# Fitting a minibinder to an Hpt domain

A methionine, flexible and nonpolar, sits beside a phenylalanine in the mostly helical binding site of this target, an Hpt domain-containing protein from Terriglobus. A 70-residue minibinder meets the site with two helices and their connecting loop. All structures and binding effects here are computed rather than measured.

Target: MTDALQASIAAIWQKSIPQTRERLAILQRAADDLANSRTIDPEQRAEALSIAHKLAGSLGMFGFNDATEHARAIELTLENDGLPQPERLEKHVAALTACMQPRLES

Starting binder: EEEEEEEEESSEEIEKLKKLLEKNLKKFERNLVRLVNADDIDDDDFDEMKDEVRKLIRKIERIEELLREA

Predicted complex (target, then binder):
């Protein structure tokens, strides 16, 4: 009975992997662009913020609590007024990607 | 006689719970798939869907607990 919920969650996660990879790639590009140019396009920032928000809200449902914390930190970094701190964005995007790697290879 | 009626009521309740579980699992699956694939959903609508999925999880867990106790 508890297994039915877990089986449903696991099946949905498998179907979500391609989109999750795309979302991580978008976050990585935003971090790279900010680090290289010391600026970020407002539309790119808004897209990355929305992605971080959605990951922070959804990854916990799959039990990925470490990844959720990094997604939340990315969200806070992009949400604050002014230019995001490039090192902070890079740190948490790298940590999120590292957390997610074993789950994406399943 | 009373034991037989209690067993029939318990069996009918278990079957109702299993059907309710199946119904809510299907609803959960549809909503979670939509939540995860939510590129086109704005953040406010996403937050509402997230709350709905959390409510469905709690409801399913409660149904599973009742089935375990039966």
């Amino acid at each position: 009975m508890t297994d039915a919920l877990q089986a449903s969650i696991a099946a949905i996660w498998q179907k979500s992997i391609p989109q999750t990879r795309e979302r991580l790639a978008i976050l990585q590009r935003a971090a790279d662009d900010l680090a290289n140019s010391r600026t970020i396009d407002p539309e790119q920032r808004a897209e990355a913020l929305s992605i971080a928000h959605k990951l922070a809200g959804s990854l916990g449902m799959f039990g990925f609590n470490d990844a959720t914390e990094h997604a939340r930190a990315i969200e806070l970094t992009l949400e604050n007024d002014g230019l995001p701190q490039p090192e902070r964005l890079e740190k948490h995007v790298a940590a999120l990607t590292a957390c997610m790697q074993p789950r994406l290879e399943s | 006689e009373e034991e037989e009626e209690e067993e029939e009521e318990s069996s009918e309740e278990i079957e109702k719970l299993k059907k309710l579980l199946e119904k809510n699992l299907k609803k959960f699956e549809r909503n979670l798939v939509r939540l995860v694939n939510a590129d086109d959903i704005d953040d406010d609508d996403f937050d509402e869907m997230k709350d709905e999925v959390r409510k469905l999880i709690r409801k399913i867990e409660r149904i599973e607990e009742l089935l375990r106790e039966a």

Each candidate mutates the current lead, initially the starting binder, and its mutations carry forward only if it takes the lead. Residues belong to the binder unless marked as the target's.

## E29L+D39H+F46Q+K50S

Problem: Is E29L+D39H+F46Q+K50S a gain, a loss or a wash?

Solution: A large predicted loss. In the current lead, Glu29 hydrogen-bonds to target Ser8, Asp39 forms a salt bridge with target Arg23, and Phe46 and Lys50 cover target Gly57. The candidate cannot be placed reliably, perhaps because so many supports change together.

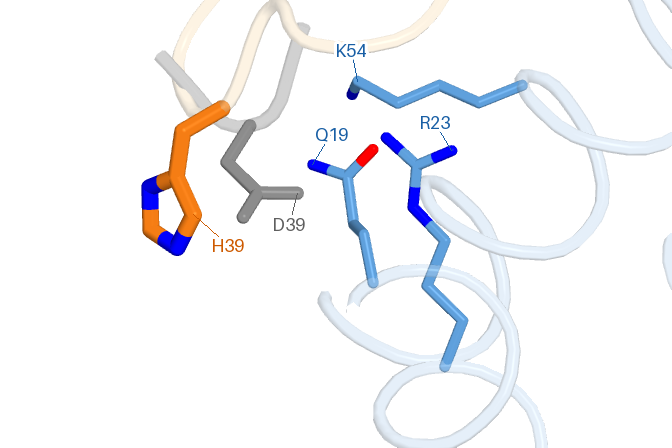
D39H near target Gln19, Arg23 and Lys54, with the old side chain gray, the new orange and target residues blue. Here and below, any dashes link polar atoms that lie close in one sampled model; the discussion ignores those that don't recur across predictions.

## E1N+N37T

Problem: Does E1N+N37T weaken or strengthen binding?

Solution: It strengthens predicted binding and takes the lead. At the end of helix 1, Asn37 rests against target Gln19; Thr37 instead hydrogen-bonds to it through the backbone, as Ala38 now does, and touches target Lys15. Position 1 makes no lasting contact, so a better-seated helix end is the likelier cause.

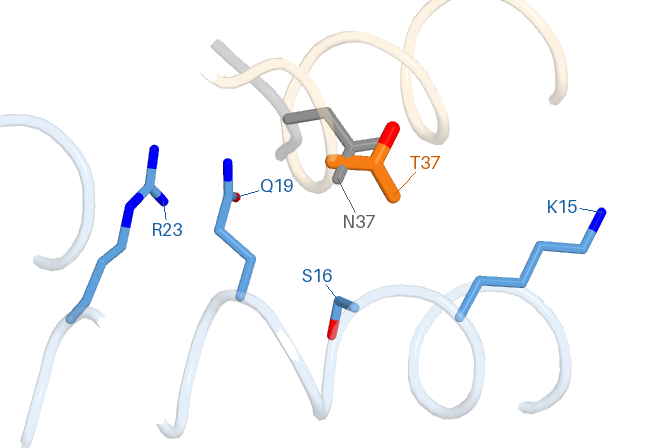
N37T beside target Lys15, Ser16, Gln19 and Arg23.

## L32Q+V33A+D47E+K50F

Problem: Relative to the current lead, would L32Q+V33A+D47E+K50F raise or lower binding?

Solution: It is expected to lower it greatly. Polar Gln32 loses leucine's contact with target Phe62, and Ala33 no longer reaches target Ile12. The binder shifts, with Glu47 leaving target His53 for Arg23 and Phe50 reaching target Ile12 and Phe62. The new contacts apparently cannot replace the original fit.

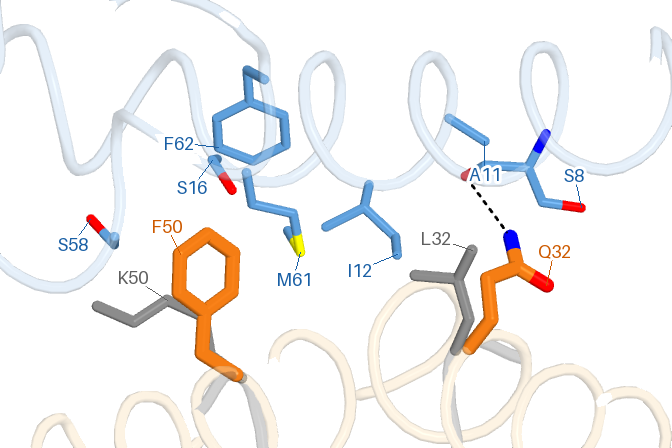
K50F and L32Q near target Ile12, Met61 and Phe62, with the old binder overlaid on the new pose.

## A38L+F46E

Problem: What's the binding verdict on A38L+F46E?

Solution: Unfavorable: much weaker predicted binding. Leu38 loses the loop's backbone hydrogen bond to target Gln19. On helix 2, Glu46 bonds to target His53 but abandons phenylalanine's packing against target Lys54 and Gly57. Glycine leaves backbone exposed, a surface that plausibly suits a ring better than a carboxylate.

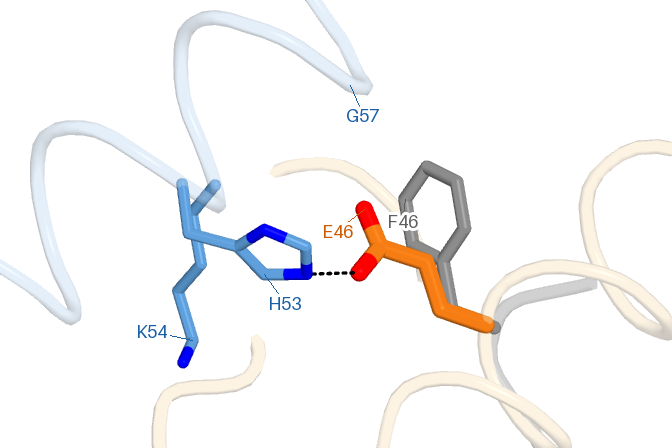
F46E near target His53, Lys54 and Gly57, with the old binder overlaid on the new pose.

## L25D+V33K+L35T+E61F

Problem: If I introduce L25D+V33K+L35T+E61F, does binding go down?

Solution: Yes, predicted binding drops. Leu25, Val33 and Leu35 meet target Leu5, Ile12 and Met61 respectively. Their polar replacements lose those contacts, Phe61 finds no steady partner, and the binder docks differently. Helix 1 probably needs a largely nonpolar face.

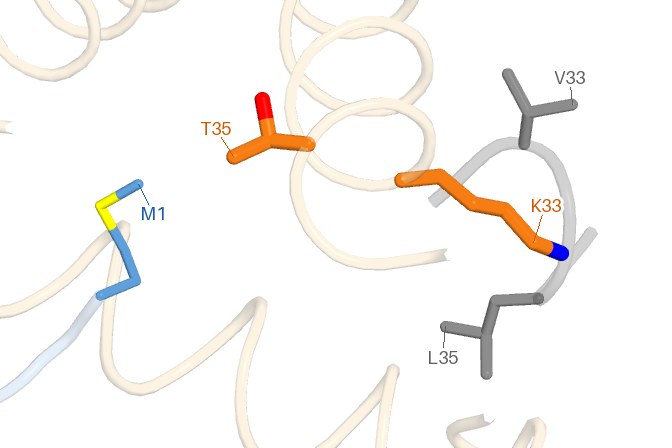
L35T and V33K with target Met1, the old binder overlaid on the new pose.

## L25F+L32V

Problem: True or false: L25F+L32V changes binding very little.

Solution: False; modelled binding deteriorates. Phe25 keeps target Leu5 and adds target Ala4 and Ser8, while the shorter Val32 trades target Phe62 for Met61. Valine's reduced reach and lower helix propensity may be responsible, though the bulkier residue at 25 could be too.

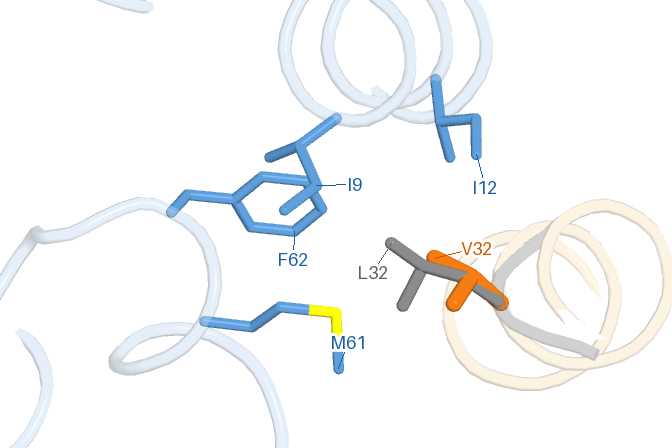
L32V among target Ile9, Ile12, Met61 and Phe62.

## E29N+V33T+I41L+E52K

Problem: A quick check on E29N+V33T+I41L+E52K: gain, loss or wash?

Solution: A predicted gain, and all four mutations carry forward. Asn29 preserves the hydrogen bond to target Ser8, and Leu41 the loop's backbone bond to target Lys54. Thr33 only grazes target Ile12, and position 52 stays outside the interface. Phe28 gains contact with target Ser8, but the contacts offer no clear explanation.

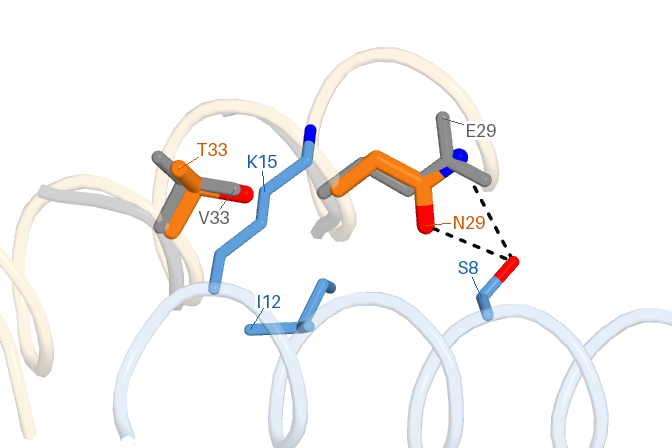
E29N and V33T near target Ser8, Ile12 and Lys15.

## V36A+F46Y

Problem: Does V36A+F46Y weaken or strengthen binding?

Solution: It weakens computed binding. Ala36 retains target Phe62 but loses valine's contact with target Ser16. Tyr46 hydrogen-bonds to the backbone of target Lys54 and Ser58 while leaving target Gly57. The lost packing may outweigh these bonds, since a hydroxyl must shed water to make them.

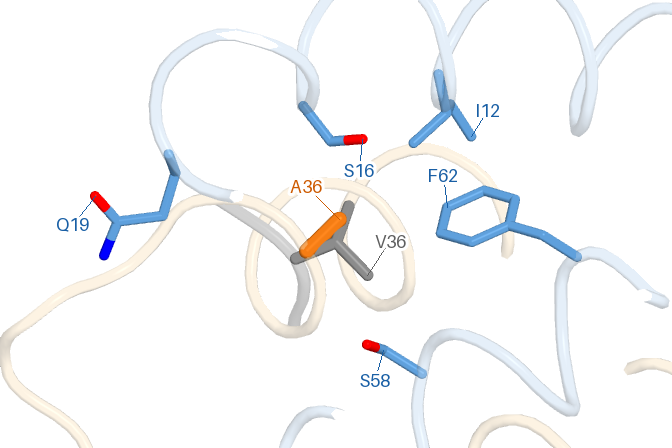
V36A near target Ile12, Ser16 and Phe62.

## D43L+E48A+K50L+I60A

Problem: Would D43L+E48A+K50L+I60A be expected to raise or lower binding?

Solution: Lower it sharply, by prediction. Asp43, early in helix 2, hydrogen-bonds to target Ser50 and pairs with target Lys54. Leucine can do neither, which may explain a new pose that puts it beside target Gln19, Glu22 and Arg23. Leu50 loses target Gly57, Ala60 loses target Leu5, and position 48 remains unengaged.

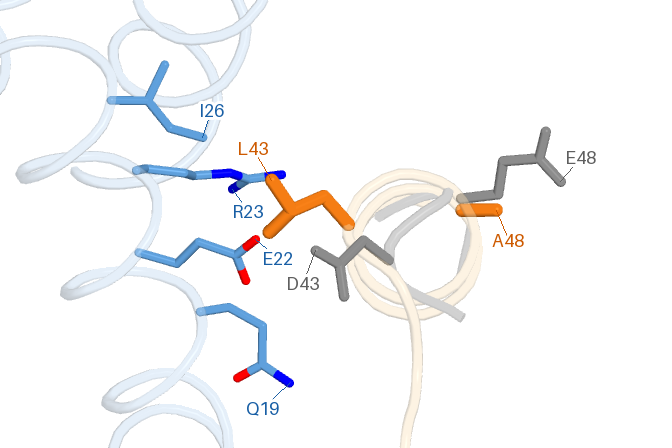
D43L and E48A with target Gln19, Glu22 and Arg23, the old binder overlaid on the new pose.

## L25A+F28T+F46D+V53I

Problem: What's the verdict on L25A+F28T+F46D+V53I?

Solution: Unfavorable: far weaker modelled binding. Ala25 lets go of target Leu5, Thr28 of target Ser8 and Ile9, and Asp46 of target Gly57. Ile53 simply maintains contact with target Met61. Stripping nonpolar bulk from both helices is the likely cost.

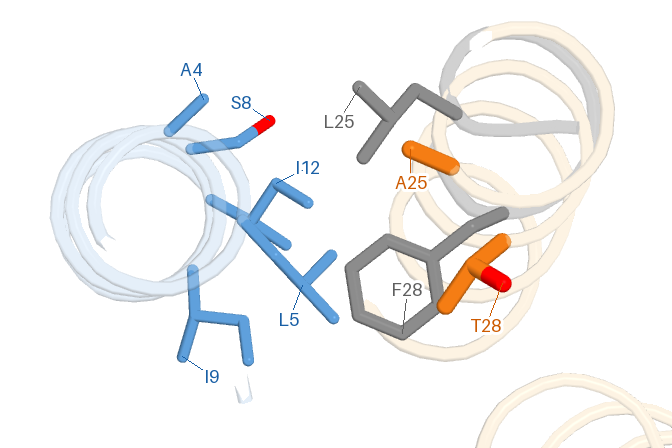
F28T and L25A near target Leu5, Ser8 and Ile9.

## E4G+I57K+I60A+E64D

Problem: If I introduce E4G+I57K+I60A+E64D, does binding go down?

Solution: No, predicted binding goes up, and this becomes the current lead. Ile57 on helix 2 has no steady partner, whereas Lys57 reaches target Leu5 and Met61, presumably with its long hydrocarbon stem. Target Met61 also exchanges binder Leu35 and Val53 for Phe28 and Leu32. This repacking may outweigh Ala60's fading contact with target Leu5. Asp64 still meets target Thr2, and position 4 remains off the interface.

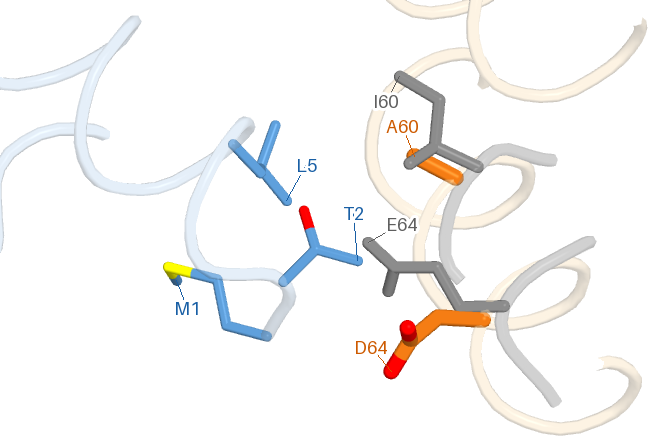
E64D and I60A near target Met1, Thr2 and Leu5.

## D42E+D47S

Problem: True or false: compared with the current lead, D42E+D47S changes binding very little.

Solution: False; predicted binding deteriorates. Ser47 loses aspartate's hydrogen bond and packing with target His53. In the loop, Glu42 gives up only a glancing touch on target Lys54, so position 47 is the stronger suspect.

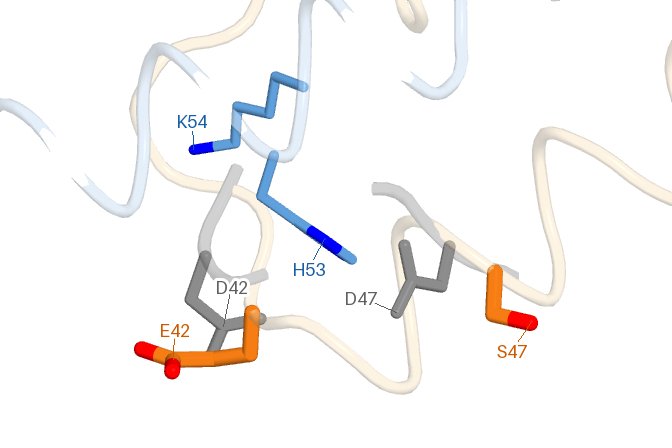
D47S and D42E near target His53 and Lys54.

## F28Y+N29A+T37Y+A38L

Problem: Is F28Y+N29A+T37Y+A38L a gain, a loss or a wash?

Solution: A large computed loss. Tyr28 loses target Met61 and Tyr37 loses target Lys15, while Ala29 and Leu38 forfeit hydrogen bonds to target Ser8 and Gln19 respectively. Asp39 gains bonds to target Gln19 and Arg23, apparently too little compensation.

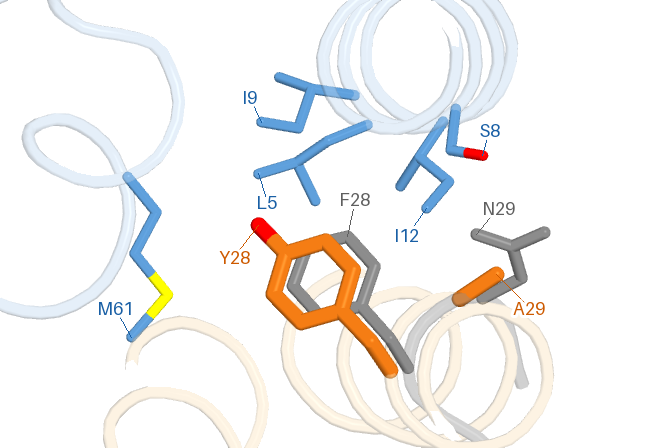
F28Y and N29A near target Leu5, Ser8, Ile9 and Met61.

## N29E+L32M+D43L+K50L

Problem: Does N29E+L32M+D43L+K50L weaken or strengthen binding?

Solution: It greatly weakens predicted binding. No dependable pose emerges, so the new contacts are unknown. Earlier leads tolerate Glu29, which points toward disturbing Leu32 against target Ile12, Met61 and Phe62, Asp43 against target Ser50, or Lys50 against target Gly57.

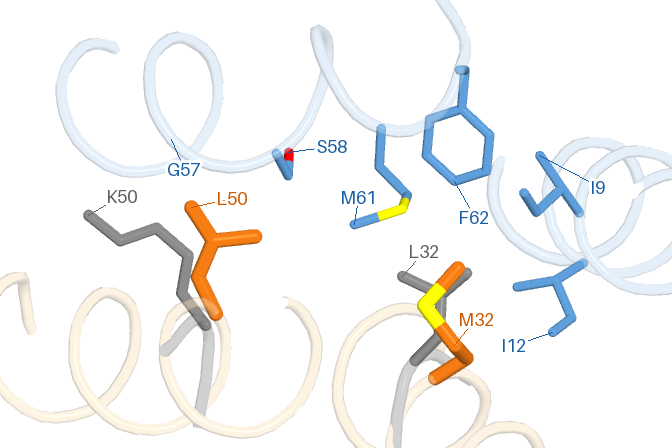
L32M and K50L near target Ile12, Gly57, Met61 and Phe62, with the candidate overlaid on the current lead's pose.

## V36A+F46Y on the current lead

Problem: With Lys57 now present, would V36A+F46Y raise or lower binding?

Solution: It is expected to lower it greatly. Ala36 again loses target Ser16, and Tyr46 again swaps target Gly57 for hydrogen bonds. Target Met61 also moves from binder Phe28 and Leu32 to Lys50 and Val53, and undoing that packing may explain the steeper fall.

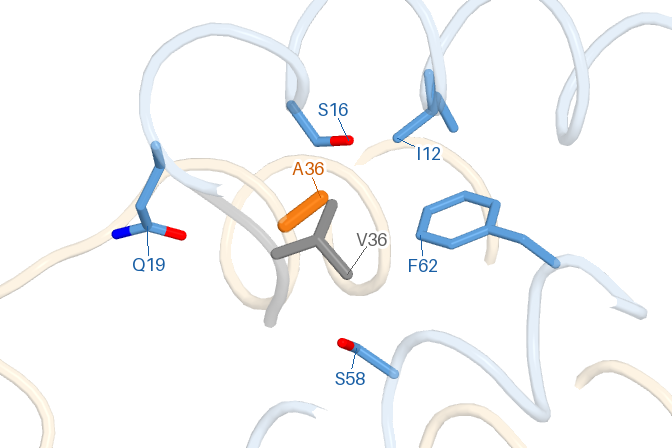
V36A beside target Ser16, Ser58 and Phe62.

## F46Y+V53T

Problem: What's the binding verdict on F46Y+V53T?

Solution: Unfavorable: weaker predicted binding. Tyr46 bonds to target Lys54 and Ser58 but leaves target Gly57. Thr53 presses on target Met61, which valine only brushes, while Phe28, Leu32 and Lys57 lose it. A decline with Val36 intact casts suspicion on tyrosine, though F46Y is never tested alone.

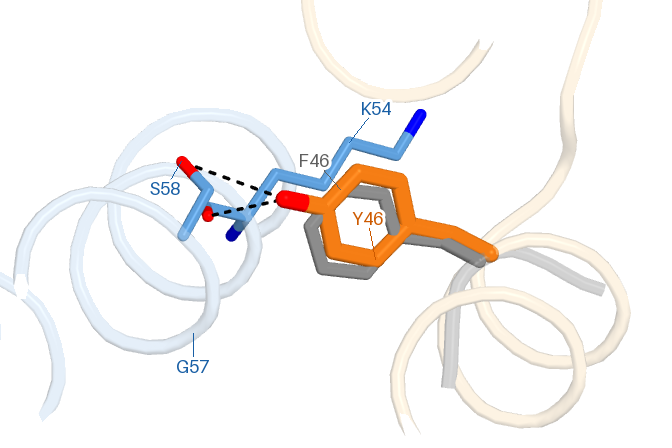
F46Y beside target Lys54, Gly57 and Ser58.

## What this target wants

The best design combines E1N+N37T, E29N+V33T+I41L+E52K and E4G+I57K+I60A+E64D. It is predicted to bind far better than the start, with a confidently modelled interface.

Final binder: NEEGEEEEESSEEIEKLKKLLEKNLKKFNRNLTRLVTADDLDDDDFDEMKDKVRKLKRKAERIDELLREA

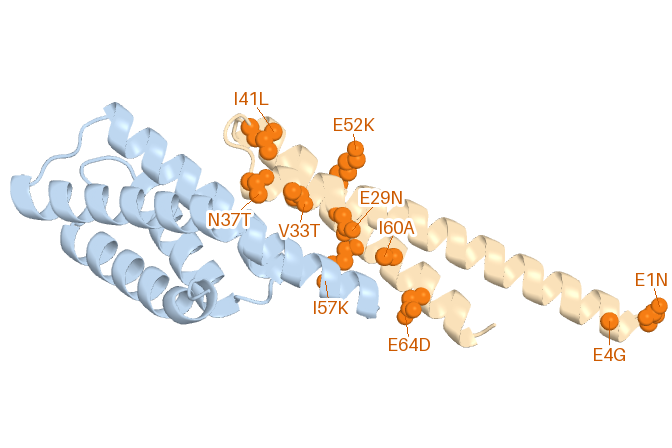
The final complex, with the target pale blue, the binder pale orange and side chains that differ from the start as orange spheres.

Because mutations come in groups, single-position preferences are inferences. The predictions favor nonpolar Leu25, Phe28, Leu32 and Val36 over the target patch of Leu5, Ile9, Ile12, Met61 and Phe62, joined by a long side chain such as Lys57. They also favor phenylalanine at 46, against target Lys54 and Gly57.

Around this core they favor short polar side chains: Asn29 for target Ser8, Asp43 for target Ser50 and Asp47 for target His53. Compact Thr37 and Ala38 offer backbone bonds to target Gln19, as Leu41 does to target Lys54.

The predictions disfavor shrinking the core residues or making them polar, placing leucine at 38 or 43, and replacing Lys50. Trading Phe46's packing for extra hydrogen bonds accompanies weaker predicted binding every time.